# Tuning a minibinder against a UspA domain protein

The target, a UspA domain-containing protein from Desulfobacterales: MKQISKIMVALGFTDYAQGTFDYAVTLAESLDAELFIASIINSKDVDAVGAISSLGYEVDGEHYIRGIKEERKKLLQGILDQSPCTRCNIPVVFRTGHPIEELLKLTIEENADLIIMGVKGRTDLKNILMGSVAEKMFRKSPVPILSYRDKESSRRLQKRIAS

The starting design, a 70-residue minibinder: MTVRTRILVKFLGEAKSVEQVKIVELVFDTILKVIGEIDPDFAPNDFERLMKYLVDSLIEQLKRKEKAAQ

All structures and outcomes here are computed rather than measured, so real binding may differ.

The starting site centres on a hydrophobic patch formed by target A48, V49, I52, Y57, V59 and Y64. The binder's helix 3 covers it with L50, Y53, L54 and L58. Around the patch, binder D46, R49 and R64 form salt bridges with target R72, E71 and E58, respectively.

Each variant is made from the best design so far, the incumbent, and compared with it. Residues belong to the binder unless marked as the target's.

## Helix 3 and the loop before it

N45H+R49S+L62H sends predicted binding sharply upward. N45 only grazes target F13 and T14, whereas H45 rests against target E71 and L75 and hydrogen-bonds to that glutamate. S49 replaces the arginine's salt bridge to target E71 with a hydrogen bond, and H62 keeps the leucine's contact with target Y57 while adding a hydrogen bond.

The pose shifts, bringing Y53 against target H63. Histidine's ability to both pack and hydrogen-bond may suit these partly polar edges, though no single mutation can take the credit. This variant becomes the incumbent.

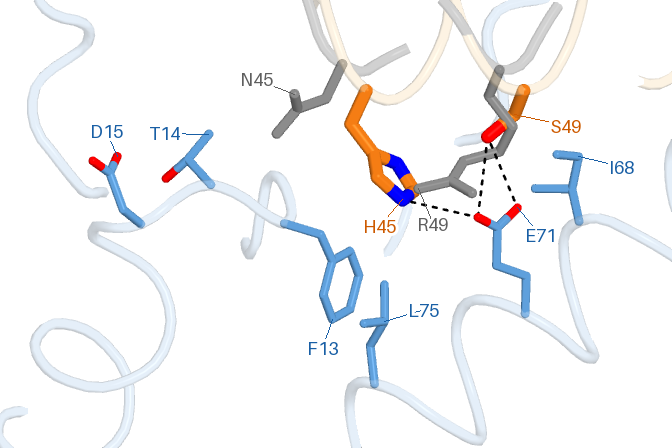
R49S and N45H near target F13, T14, I68, E71 and L75, with old side chains gray, new ones orange and target residues blue. Each close-up shows one of several predicted models, with close polar atoms joined by dashes; only those that persist from model to model count as bonds in the text.

In our computational screen, T2V+E37V+S57D is predicted to weaken binding greatly. In the incumbent, T2 and S57 brush target K44 and V59, respectively, and E37 sits near the like-charged target D124. The variant cannot be placed reliably. Any relief from repulsion may be outweighed by a new charge beside the hydrophobic patch.

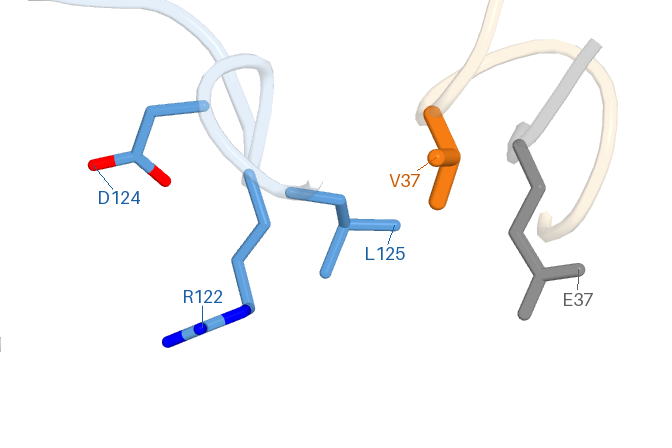
E37V with target R122, D124 and L125.

E37F+L58M+Q61F is flagged by the prediction as probably looser than the incumbent. F37 finds no lasting partner, while M58 adds target I52 to its contact with target Y57. F61 also lies against that tyrosine but loses the glutamine's packing and backbone hydrogen bond with target E58, a plausible cost.

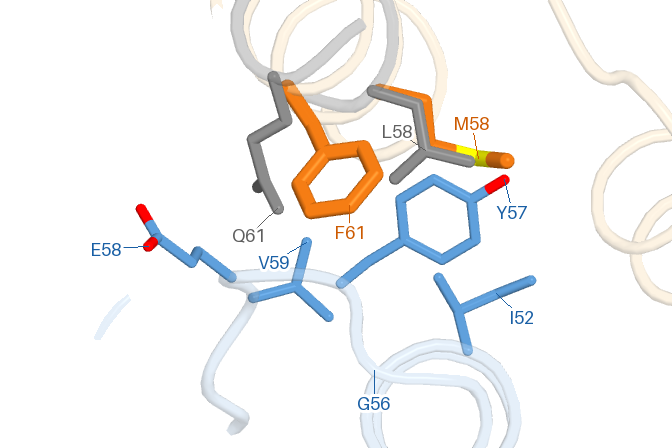
Q61F and L58M with target I52, Y57, E58 and V59.

According to the prediction, the L54W variant binds far worse than the incumbent. L54 nestles against target V49 and I52, and with tryptophan no dependable pose emerges. The large indole probably cannot fit in the middle of the patch.

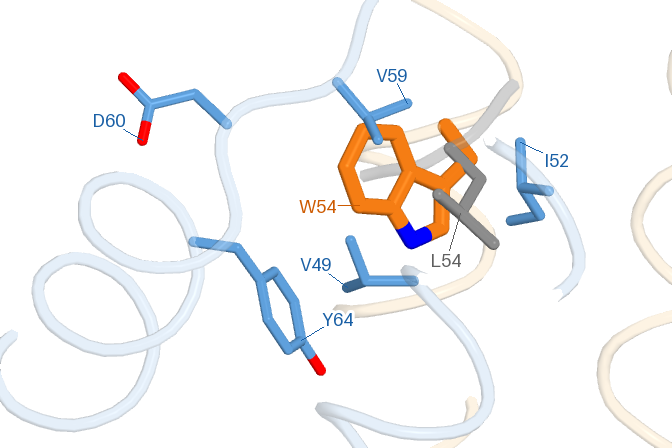
L54W with target V49, I52, V59 and Y64.

## Helix 1 and the start of helix 2

V18A moves predicted binding upward and gives a new incumbent. Neither valine nor alanine at this helix 2 position makes steady contact with the target, yet the pose shifts. L26 now meets target Y57, and T30 meets target A51 and I52. Meanwhile M1 leaves target A48, and V9 leaves target A48 and I52. The smaller side chain may let the helices settle differently, bringing helix 2 onto the patch.

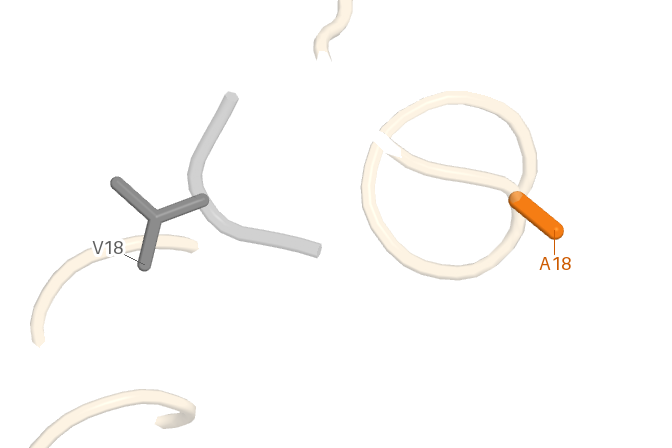
V18A, with the old binder laid onto the new pose and no target residue close enough to draw.

T5N+R6K+S17T is predicted to leave binding about the same. These positions, in helix 1 and the following loop, have no steady target contact before or after. Elsewhere, H45 trades its hold on target E71 for packing against target F13, and D39 loses touch with target G131. The incumbent stays.

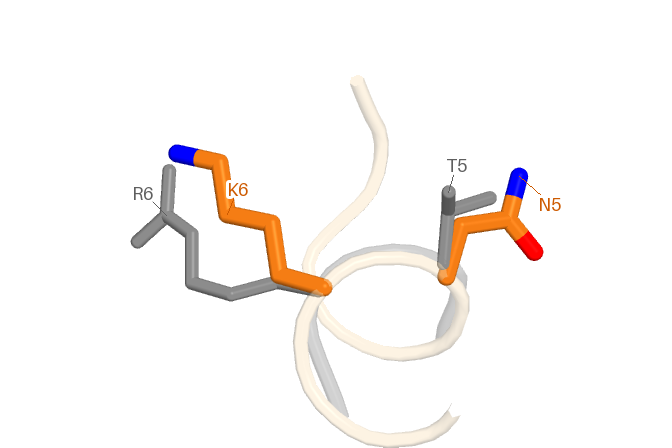
T5N and R6K, with no target residue close enough to draw.

T5N alone is flagged as probably indistinguishable from the incumbent in predicted binding. Neither threonine nor asparagine engages the target, which likely explains the tolerance. This variant is not adopted.

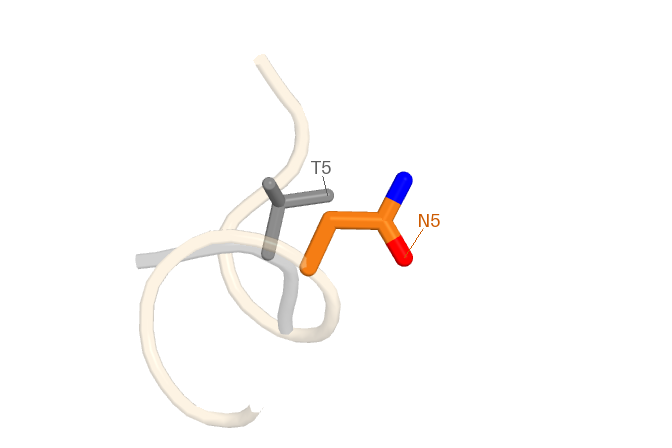
T5N, with no target residue within drawing range.

## The hydrophobic patch and the central loop

The prediction has I31F+I35E+L58I binding worse than the incumbent. F31 only skims the target, much as I31 does, and I58 retains the leucine's contacts with target I52 and Y57. E35, however, loses the isoleucine's packing against target K44 and D45, perhaps repelled by that aspartate.

The central loop, between helices 2 and 3, also changes. D39 swaps target G131 for target S132, and D41 loses its hydrogen bond to target Y16 and its contact with target V119. Any of these losses could contribute.

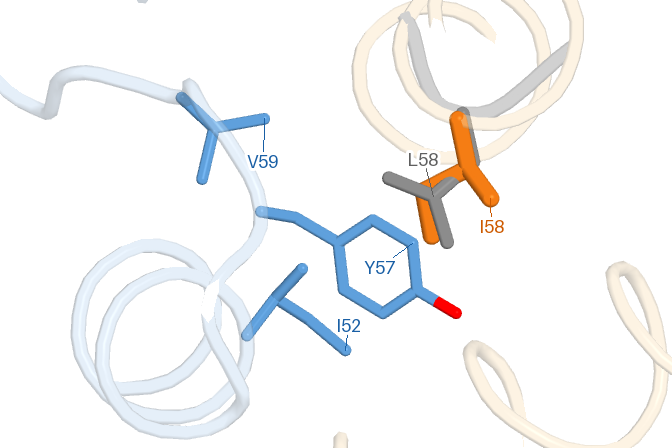
L58I with target I52, Y57 and V59.

With L54F, predicted binding heads steeply downward. The incumbent's leucine fits among target V49, I52 and V59, while the variant yields no trustworthy pose. Together with L54W, this suggests a space suited to a branched aliphatic side chain and too tight for an aromatic ring.

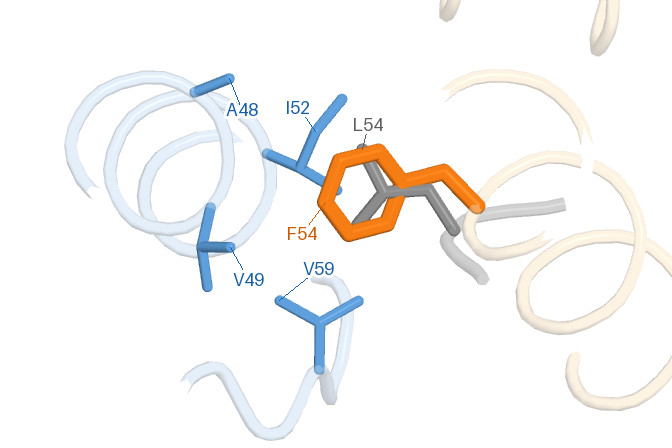
L54F with target A48, V49, I52 and V59.

Our screen predicts that P40L+F42Y+L50N greatly weakens binding. L40 gives up the proline's contacts with target R122 and G131. F42 occupies a second hydrophobic site, formed by target I40, P99, L103 and V133, but Y42 instead lies by target N42 and hydrogen-bonds to target D45. N50 keeps contact with target D45 and loses target Y64.

In the shifted pose, D39 exchanges its hydrogen bond to the backbone of target S132 for a salt bridge with target K44. Adding polar groups at hydrophobic contacts may drive this rearrangement.

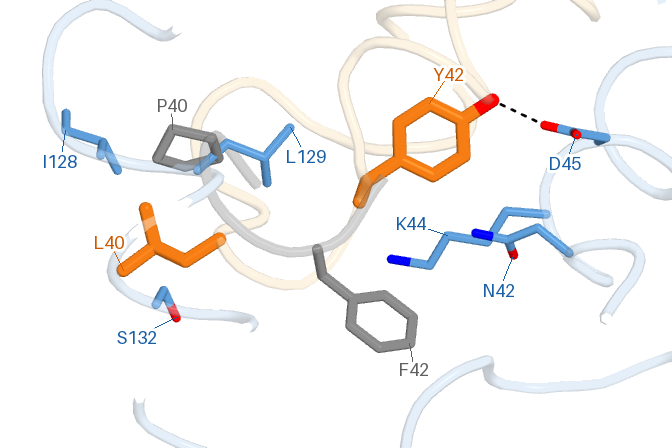
F42Y and P40L near target N42, K44, D45 and S132, with the old binder laid onto the new pose.

S49Y+L50Y+L58F is flagged in the modelling as probably much looser than the incumbent. Before mutation, S49 hydrogen-bonds to target E71, L50 touches target D45 and Y64, and L58 touches target I52 and Y57. Afterwards the binder has no convincing placement, possibly because the added rings crowd the binding face of helix 3.

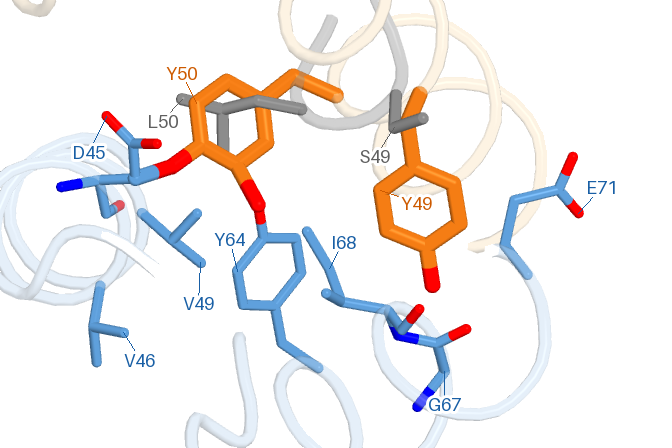
L50Y and S49Y with target D45, V49, Y64, I68 and E71.

According to the prediction, D39E+F42Q+Y53P binds far worse than the incumbent. E39 loses the aspartate's hydrogen bonds to the backbone of target S132 and V133. Q42 abandons the second hydrophobic site and merely brushes target T123.

Y53 lies against target V49, V59, H63 and Y64, hydrogen-bonding to that histidine and the backbone of target D60. In a shifted pose, P53 instead meets target Y64, G67, I68 and E71, without those bonds. Proline may also distort helix 3, so all three mutations are suspects.

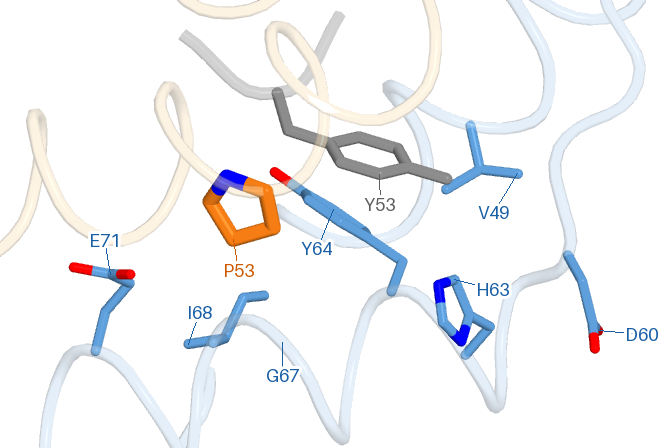
Y53P with target V49, D60, H63, Y64, I68 and E71.

## Across helices 2 and 3

For D46N, predicted binding shows no clear movement, and the incumbent stays. D46 forms a salt bridge with target R72 but sits near the like-charged target D45. N46 hydrogen-bonds to the same arginine, so the lost attraction and the relieved repulsion may roughly cancel.

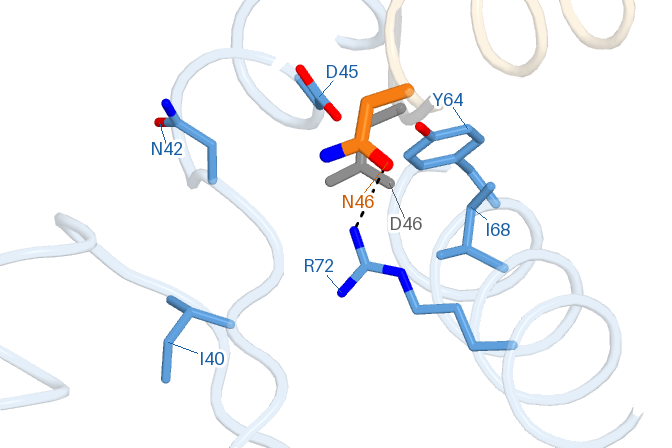
D46N with target N42, D45, I68 and R72.

In the screen, V27I+L50N+R64Y is predicted to weaken binding severely, and its pose is too uncertain to interpret. In the incumbent, V27 hardly reaches target I52, L50 rests on target D45 and Y64, and R64 pairs with target E58. Both variants containing L50N fare poorly, but neither isolates it, and losing the salt bridge may also matter.

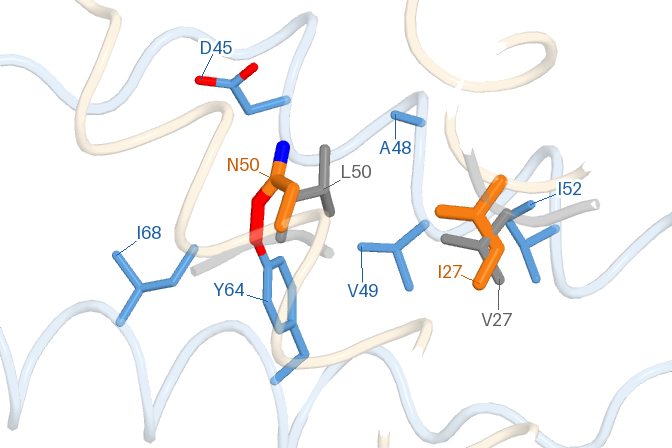
L50N and V27I with target D45, A48, I52 and Y64.

The prediction flags V27M+Y53H+L58Q as probably far looser than the incumbent. No reliable complex emerges. V27 has little contact to lose, so likelier causes are that histidine cannot match the tyrosine's reach to target D60 and H63, or that glutamine is too polar for target I52 and Y57.

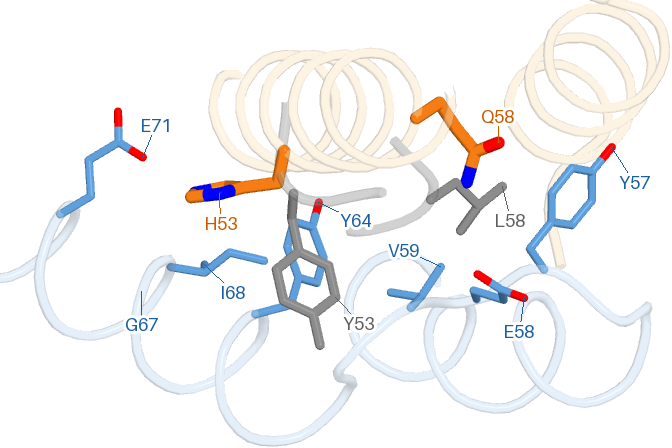
Y53H and L58Q with target Y57, E58, V59 and Y64.

By the prediction, T5N+K33P+F42L binds better than the incumbent and replaces it. Positions 5 and 33 make no steady target contact before or after, and L42 keeps only target V133 of the phenylalanine's partners. I31 gains packing against target A48 and I52, while I35 leaves target K44 and D45, and P44 leaves target T14.

Since T5N alone is neutral, K33P or F42L is the likelier source, perhaps by reseating helix 2. The contacts alone do not explain the gain.

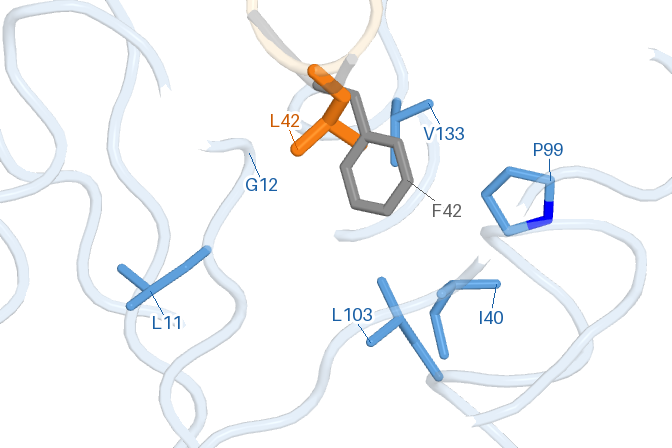
F42L with target I40, P99, L103 and V133.

## The whole interface

The best design carries T5N+V18A+K33P+F42L+N45H+R49S+L62H. Its interface is confidently modelled, and it is predicted to bind far better than the starting design.

Its sequence: MTVRNRILVKFLGEAKSAEQVKIVELVFDTILPVIGEIDPDLAPHDFESLMKYLVDSLIEQHKRKEKAAQ

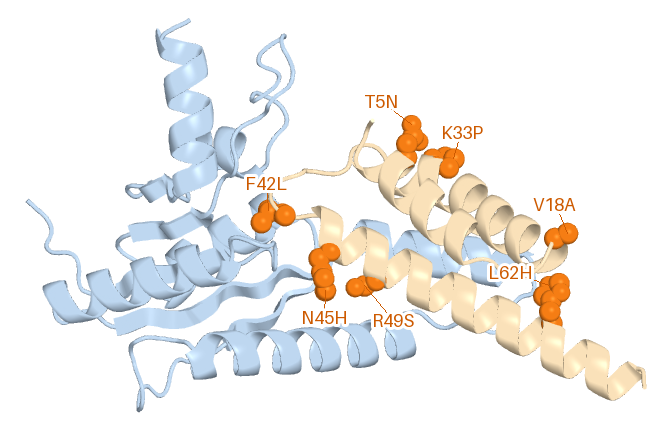
The final complex, with the target pale blue, the binder pale orange and side chains that differ from the start as orange spheres.

The predictions favor a helix that covers the target's hydrophobic patch with leucines at 50, 54 and 58 and a hydrogen-bonding tyrosine at 53. The evidence is most direct at 54, where phenylalanine and tryptophan are each strongly disfavored. Helix 2 adds packing through L26, T30, I31 and V34, and alanine at 18 appears to help indirectly.

At the edges, the favored design uses polar side chains: H45 and S49 for target E71, and Q61 and R64 for target E58. Either aspartate or asparagine at 46 suits target R72. H62 is retained but is not among the final contacts. In the central loop, D39 hydrogen-bonds to the backbone of target V133, and D41 to target Y16 and the backbone of target K120, while a nonpolar residue at 42 rests on target V133.

The predictions argue against aromatic bulk at 54. More tentatively, because these mutations come in combinations, they also argue against crowding helix 3 with rings, placing polar side chains at 35, 42, 50 or 58, and replacing Y53 or Q61.